# Side-chain replacements in a nanobody against a bacterial abasic site processing protein

A glutamate on a short helix marks the site studied here on the target, a bacterial abasic site processing protein. The binder is a nanobody of 126 residues. All structures and outcomes below are model predictions, and none comes from an experiment.

Target sequence: MCGRYASSKGADELIEYFEATLEAPSAVSPAASPAASSPNLAPSWNVAPTAQIYAILDPARLLTTARWGLVPSWAKSLDFAAKTINARVETVADKPSFRSAFKSRRAIIPADGYYEWYTASGPVSRKQPFYICARDRSPLAMAGLYEWWVPSDGGAPVLTATVLTRDATPQIAEIHDRMPLMLPRAAWSEWLGGKLSSVGELLSISETLQELDAYPVSSAVNSSRENRSSLIDPVPLELEQVLW

Starting nanobody: QVQLVESGGGLVQAGDSLRLSCAASGRSSLILTMAWFRQAPGKEREFVAAIYFVGGSTYYADSVRGRFTISKDNAKNTVNLRMNSLKSEDTAIYYCAAALSLNLNGVYSEDAYAYWGQGTQVTVSS

Predicted complex (target, then binder):
Amino acid sequence: MCGRYASSKGADELIEYFEATLEAPSAVSPAASPAASSPNLAPSWNVAPTAQIYAILDPARLLTTARWGLVPSWAKSLDFAAKTINARVETVADKPSFRSAFKSRRAIIPADGYYEWYTASGPVSRKQPFYICARDRSPLAMAGLYEWWVPSDGGAPVLTATVLTRDATPQIAEIHDRMPLMLPRAAWSEWLGGKLSSVGELLSISETLQELDAYPVSSAVNSSRENRSSLIDPVPLELEQVLW
Amino acid sequence: QVQLVESGGGLVQAGDSLRLSCAASGRSSLILTMAWFRQAPGKEREFVAAIYFVGGSTYYADSVRGRFTISKDNAKNTVNLRMNSLKSEDTAIYYCAAALSLNLNGVYSEDAYAYWGQGTQVTVSS
Repeated sequence: MCGRYASSKGADELIEYFEATLEAPSAVSPAASPAASSPNLAPSWNVAPTAQIYAILDPARLLTTARWGLVPSWAKSLDFAAKTINARVETVADKPSFRSAFKSRRAIIPADGYYEWYTASGPVSRKQPFYICARDRSPLAMAGLYEWWVPSDGGAPVLTATVLTRDATPQIAEIHDRMPLMLPRAAWSEWLGGKLSSVGELLSISETLQELDAYPVSSAVNSSRENRSSLIDPVPLELEQVLW
Repeated sequence: QVQLVESGGGLVQAGDSLRLSCAASGRSSLILTMAWFRQAPGKEREFVAAIYFVGGSTYYADSVRGRFTISKDNAKNTVNLRMNSLKSEDTAIYYCAAALSLNLNGVYSEDAYAYWGQGTQVTVSS
């Protein structure tokens, strides 16, 4: 499960990098204008499920925010989100929770980088968090899906999103057996427009990923209450130093 | 701030074996990948082998696969390259390199490694 990431870049930087906009065109407007207020998420080095996250949607590559954990329109409550933090690309077209969104509600979920927990061999099972990011520190483009959920009690609609995952590539499998489905820049328009639908095509495209680095970080990231830039600072891999 | 020192180079005959070592010092506790590169006279420096310090996976250039073995010494902060069945085309300066990350999707590239040793000469005569 890919369930934690860093998102410290502001909307202006994400707009520039993704060539995104702040407002979708309305039916009565010939062109979108930026909203008077842009999406305004505080920087986080520890984004966790249920948080508000940035999402980039078609048309117009709208930069907006969504609640992490996709809630299908037929679900009775937001509690469904606990099961939908990720969508496995290998089955997404067939799963009731995701198949409708996979057809027509595609997103890009930007991230500075993401965390995965390495299970170390040793006398006790310990998990070492690793931070995984682009070597050049450019944002990651994680494939996502979105869905509007309307509360039955008359509350405001909630935009919800999930992050697609795939089987890890051999190098990433050193740390964890799953990874986010990442999109190279050349694939963003086709993905957002609904064109990339076969599993083989999506896996092949994601293998042209930007070069990635992975390194251990402090277990302070384990607590979702922690939010500070030092969470992505490298630490020594301490798992076998006692034996030296 | 990381220093790498190669040793074990020398003159050998074709078919012989040789073992190179690379000792890391300084702030070496953050190293997660070490690699060997080589540069033959008049050629570009090329990848030889790498090892991840997490999981222990190894990577080899096709020209050395099956003949060379990279390993990490658990008792020391060193990485070794055992070179068997040496050929004259293995003649080169061999460089040790290190990165402070697992170089996912880039383990073969020189620019993935921030720290480099001075090199050790390996000469294989016929």

Residues are numbered sequentially along each chain, without an antibody numbering scheme. In the starting complex, the nanobody's CDR2 loop meets that glutamate, Glu174, along with target Gln171, Tyr118 and Phe130. CDR1 lies against target Tyr215, Pro216 and the loop from Val235 to Leu237. CDR3 reaches the helix and forms backbone hydrogen bonds with target Leu212 and Ala214. Each variant is made from, and compared with, the best design so far.

## 1. Leu30Thr

Leu30Thr, in CDR1, is expected to weaken binding. Leucine rests on target Val235 and Pro236, whereas threonine reaches only Pro236. Binder Ser29 also leaves Pro236, and binder Val54 leaves target Phe130. The shorter, more polar side chain probably covers this nonpolar loop less well. The starting design is retained.

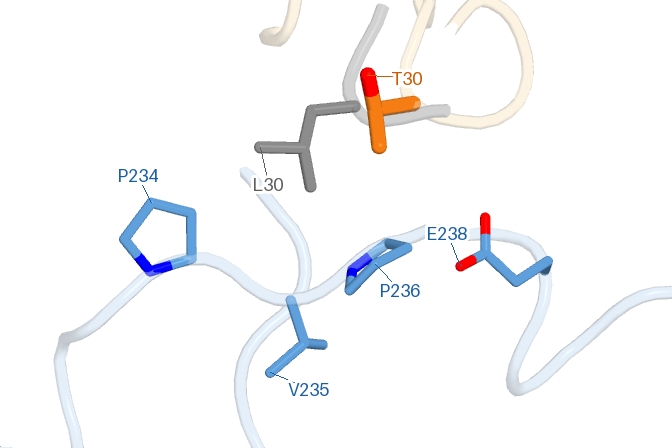
Leu30Thr beside target Pro234, Val235 and Pro236, with the old side chain gray, the new one orange and target residues blue, as in all close-ups. Each close-up shows one of several predicted models, with close polar atoms joined by dashes; the text counts only contacts that most of the models share.

## 2. Gly55Arg and Ser109Lys

With Gly55Arg in CDR2 and Ser109Lys in CDR3, the variant is predicted to bind much more strongly than the starting design. Gly55 only grazes target Tyr118 and Glu174, while arginine lies against both and hydrogen-bonds to the Glu174 backbone. Ser109 scarcely meets target Glu211, while lysine forms a salt bridge with it. Binder Tyr52 also gains a hydrogen bond to target Gln171.

Both replacements put a long, positive side chain near a glutamate, a plausible source of the gain, but their shares cannot be separated here. Both are carried forward.

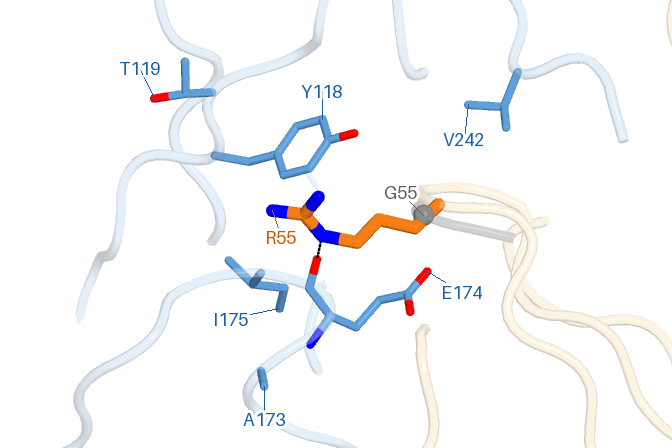
Gly55Arg with target Tyr118, Ala173, Glu174 and Ile175.

## 3. Leu30Tyr

According to the model, Leu30Tyr moves binding upward. In the best design so far, Leu30 touches target Pro234, Val235 and Pro236. Tyrosine touches the same residues, although binder Ser29 loses its packing against Pro236. The contacts alone do not explain the gain, but aromatic rings often pack well against prolines, and a broad ring may fit this loop better. Tyr30 is carried forward.

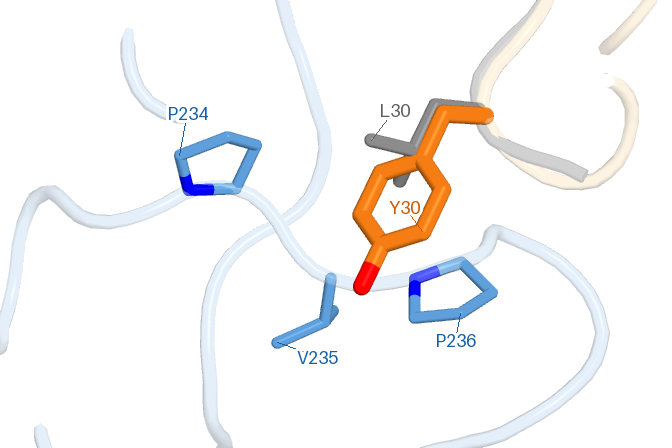
Leu30Tyr with target Pro234, Val235 and Pro236.

## 4. Phe53Tyr

Phe53Tyr, in CDR2, seems to leave predicted affinity essentially intact. Either ring makes only glancing contact with target Leu237, so the added hydroxyl appears to have no partner on the target. Binder Ser101 gains packing against target Tyr215, without evident benefit. Phe53 stays.

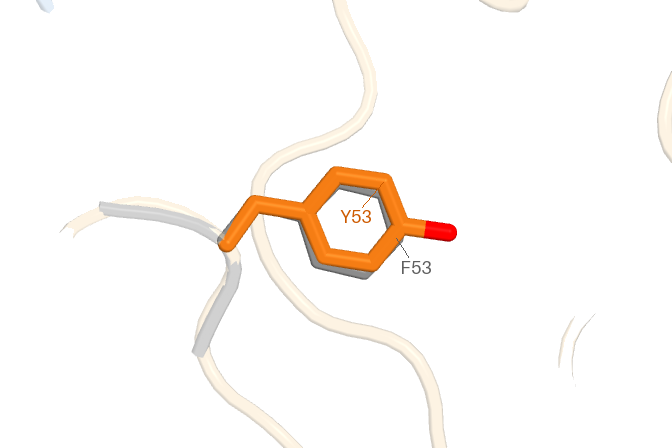
Phe53Tyr, with no target residue near enough to be drawn.

## 5. Arg55Asn

With Arg55Asn, the modelled hold on the target loosens sharply. Asparagine hydrogen-bonds to target Glu174, but lacks arginine's packing against Tyr118 and Glu174 and its hydrogen bonds involving backbone atoms. Binder Tyr52 and Asn105 lose their bonds to target Gln171, and binder Val54 comes off Glu174. New bonds from binder Tyr59 to Glu174 and from Asn105 to the target Leu212 backbone do not compensate.

This single replacement shows that Arg55 matters in the model, probably through its reach, its charge or both. Arginine is retained.

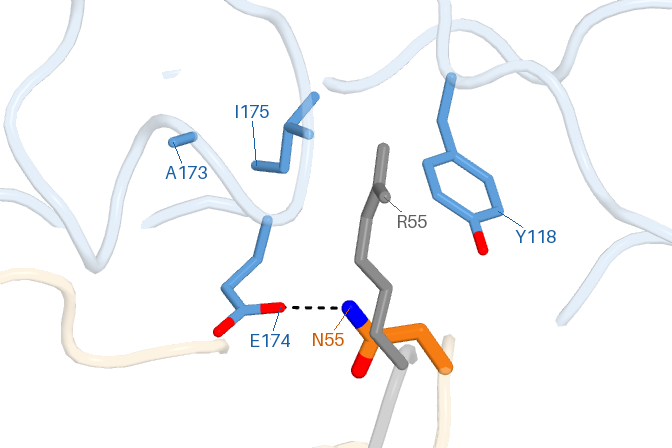
Arg55Asn with target Tyr118, Ala173, Glu174 and Ile175.

## 6. Leu32Tyr

For Leu32Tyr, in CDR1, the prediction is greatly weakened binding. Leucine sits against target Tyr215, Pro216 and Leu237. Tyrosine gives up Tyr215 and adds a hydrogen bond to the target Val235 backbone. Farther away, binder Asn105 gains a bond to the target Leu212 backbone, but binder Tyr52, Val54 and Tyr59 lose contacts with the helix. The ring may be too large for this spot, shifting the nanobody enough to disturb CDR2. Leu32 stays.

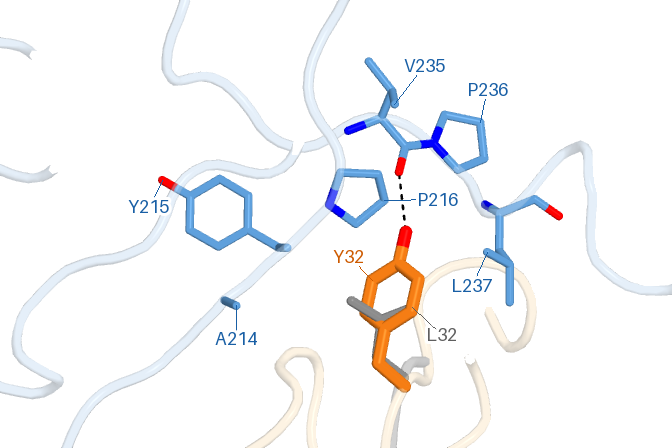
Leu32Tyr among target Tyr215, Pro216, Val235 and Leu237.

## 7. Leu104Thr

Leu104Thr, in CDR3, is expected to reduce binding. Leucine lies between the target's helix and strand, against Gln171, Ile172, Leu212 and Ala214. Threonine keeps the backbone pairing with Leu212 and adds a side-chain hydrogen bond to that backbone, but no longer reaches Ala214. Binder Tyr52, Tyr59 and Asn105 lose contacts with Gln171, while binder Asp111 gains a backbone bond to target Arg135. Filling this largely nonpolar space appears to be worth more than the added polar bonds. Leu104 is kept.

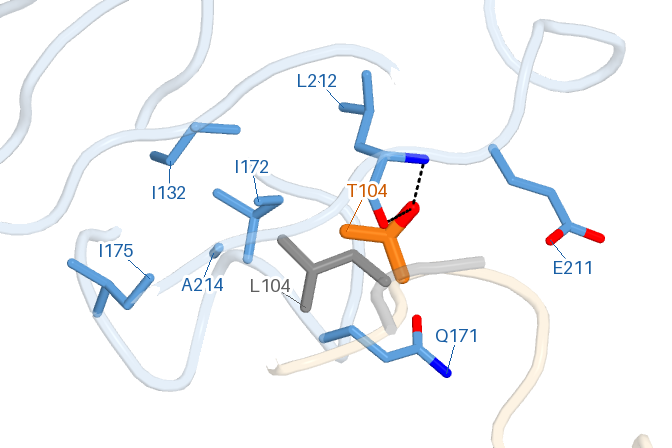
Leu104Thr with target Gln171, Ile172, Leu212 and Ala214.

## 8. Tyr30Phe and Leu102Gln

The variant combining Tyr30Phe in CDR1 with Leu102Gln in CDR3 is computed to bind less strongly than the best design so far. Phenylalanine keeps tyrosine's contacts with target Pro234, Val235 and Pro236. Glutamine preserves the backbone pairing with target Ala214, but trades leucine's packing on Ile175 and Ala214 for a hydrogen bond to the target Gln171 backbone. Binder Tyr52, Val54 and Arg55 also lose contacts with the helix.

The lost nonpolar packing makes position 102 the likelier cause, although neither replacement is tested alone. Neither is kept.

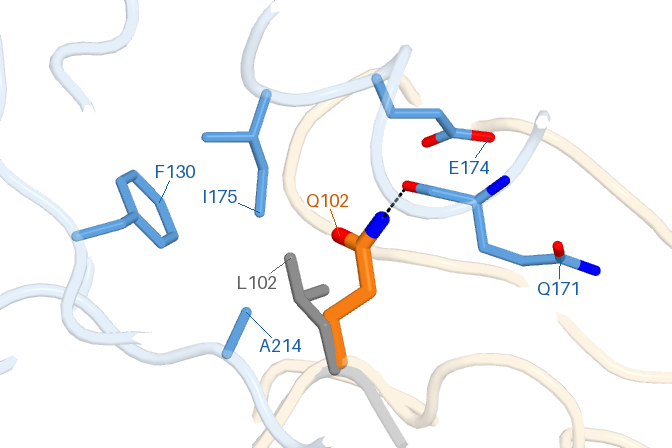
Leu102Gln with target Gln171, Glu174, Ile175 and Ala214.

## 9. Tyr52Gly

In the model, binding declines after Tyr52Gly. This CDR2 tyrosine lies against target Gln171 and Glu174 and hydrogen-bonds to Gln171, whereas glycine makes no lasting contact. Binder Tyr59 and Asn105 also lose Gln171, suggesting that the ring both covers the helix and steadies the contacts around it. Tyr52 stays.

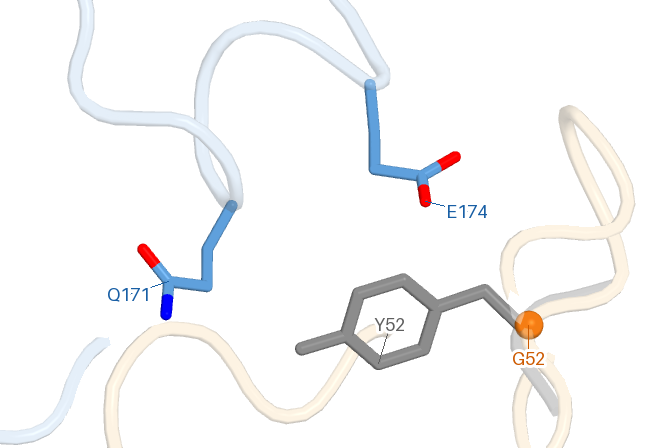
Tyr52Gly with target Gln171 and Glu174.

## 10. Tyr59Lys

Tyr59Lys, in CDR2, appears to diminish predicted affinity. Tyrosine rests on target Gln171, but lysine finds no stable partner. Binder Tyr52 and Asn105 lose their bonds to Gln171 and binder Val54 leaves Glu174, while binder Ser101 gains packing on target Tyr215. A flexible chain seems a poor substitute for the flat ring, and positive charge brings no evident benefit at this position. Tyr59 is retained.

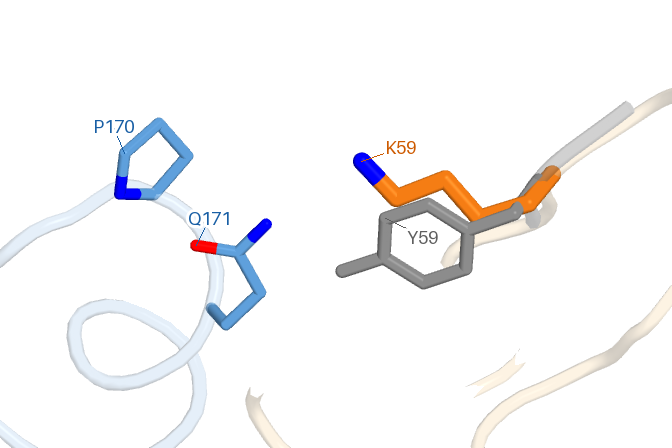
Tyr59Lys with target Pro170 and Gln171.

## 11. Ser29Arg

With Ser29Arg, in CDR1, the predicted hold on the target is about the same. Serine only brushes target Pro236, Leu237 and Glu238. Arginine settles against Pro236 but forms no salt bridge with Glu238. Packing by a mobile side chain at the rim probably adds little. Ser29 stays.

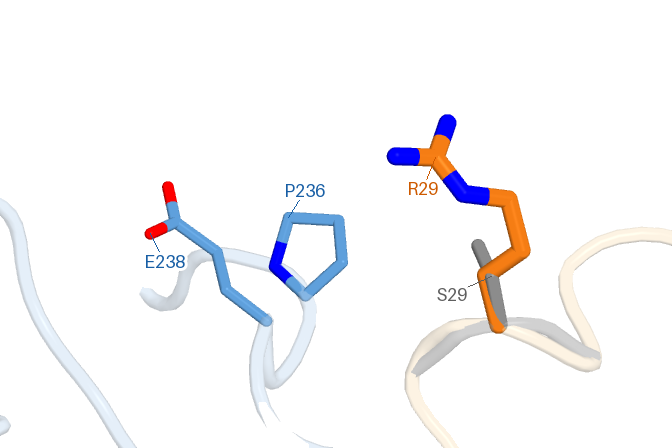
Ser29Arg with target Pro236 and Glu238.

## 12. Tyr52Asp

The prediction for Tyr52Asp is much weaker binding. Aspartate loses the ring's contacts with target Gln171 and Glu174 and places a negative charge beside Glu174. Binder Val54, Arg55 and Ser57 each lose an interaction with that glutamate, although binder Tyr59 gains a hydrogen bond to it. The loss exceeds that with glycine, which suggests that charge repulsion adds to the cost of removing the ring. Tyr52 is again retained.

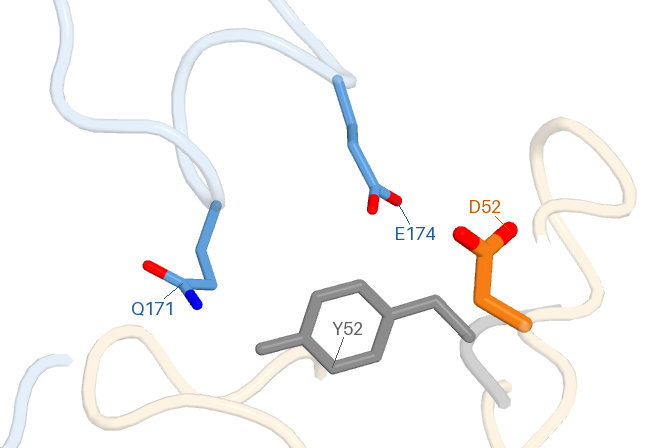
Tyr52Asp with target Gln171 and Glu174.

## 13. Tyr30Val

Tyr30Val is expected to weaken binding greatly. Tyrosine spans target Pro234, Val235 and Pro236, while valine reaches only Pro236. A new backbone bond from binder Asp111 to target Arg135 does not offset this. Valine is nonpolar yet shrinks the contact just as threonine does, so reach appears to matter more here than hydrophobicity alone. Tyr30 stays.

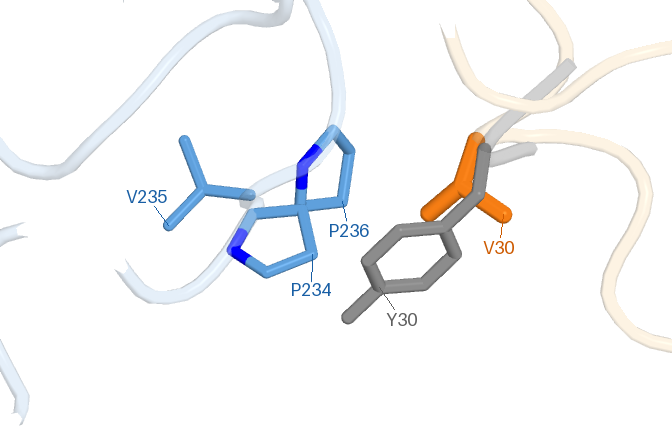
Tyr30Val with target Pro234, Val235 and Pro236.

## 14. Ser101Ala

The Ser101Ala variant, altered in CDR3, is predicted to bind about as strongly as the best design so far. Serine touches target Asp213 and hydrogen-bonds to it, and alanine keeps only the packing. The bond apparently contributes little, perhaps because water can satisfy the aspartate equally well. Ser101 is kept.

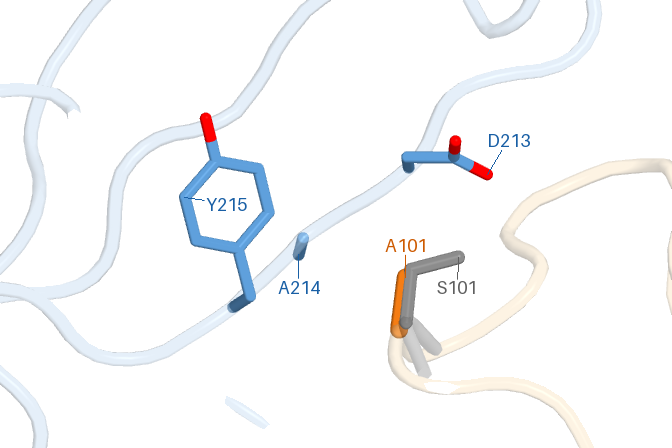
Ser101Ala with target Asp213, Ala214 and Tyr215.

## 15. Asn103Leu

By the model's estimate, binding rises after Asn103Leu, in CDR3. Both side chains make only marginal contact with target Gln171, Leu212 and Asp213, so direct contacts do not account for the gain. Elsewhere, the backbone of binder Gly56 gains a hydrogen bond to target Glu174, and binder Ala112 comes to rest on target Arg135. Leucine may act indirectly, by altering how CDR3 sits. Leu103 is carried forward.

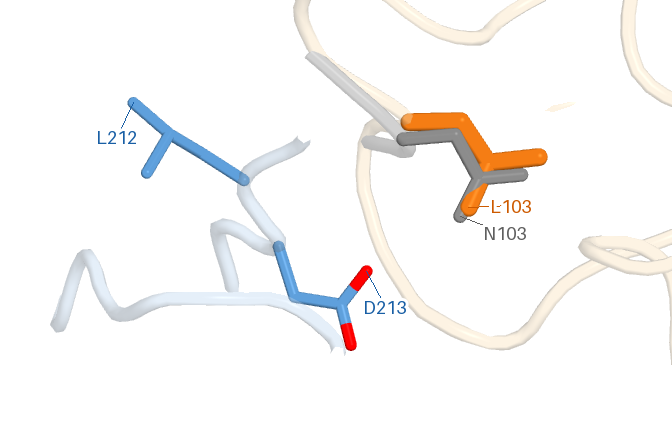
Asn103Leu with target Leu212 and Asp213.

## 16. Ser29Ala

Ser29Ala seems to leave computed affinity much as it is. Alanine, like serine, only skims target Pro236 and Leu237. Together with the arginine variant, this suggests a tolerant position at the edge of the interface. Ser29 stays.

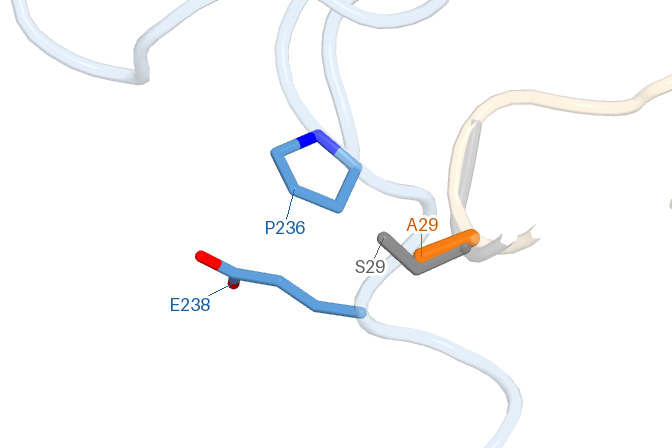
Ser29Ala with target Pro236 and Glu238.

## The best design

Variant 15 is the best overall, carrying Leu30Tyr, Gly55Arg, Asn103Leu and Ser109Lys. It is predicted to bind far more strongly than the starting design, and its interface is modelled with confidence.

Final nanobody: QVQLVESGGGLVQAGDSLRLSCAASGRSSYILTMAWFRQAPGKEREFVAAIYFVRGSTYYADSVRGRFTISKDNAKNTVNLRMNSLKSEDTAIYYCAAALSLLLNGVYKEDAYAYWGQGTQVTVSS

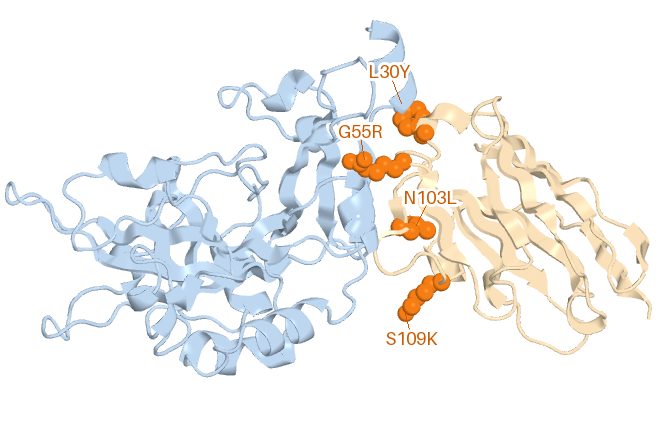
The whole final complex, with the target pale blue, the binder pale orange and the side chains that differ from the start as orange spheres.

## What the target wants from a binder

At the target helix bearing Gln171 and Glu174, the predictions favor tyrosines at binder positions 52 and 59 and arginine at 55, which also reaches target Tyr118. On the target loop from Pro234 to Pro236, they favor a broad aromatic side chain at binder position 30, while the neighboring spot at 32 prefers leucine to tyrosine.

In CDR3, they favor leucine at 104, and probably at 102, with both residues pairing through their backbones with the target strand. Leucine at 103 also helps, apparently indirectly. Lys109 forms a salt bridge with target Glu211, though its separate contribution is untested. Binder positions 29, 53 and 101 tolerate the replacements tried.

The predictions argue against negative charge beside target Glu174, short side chains at binder positions 30 and 55, loss of the rings at 52 and 59, and trading close nonpolar packing for an extra hydrogen bond.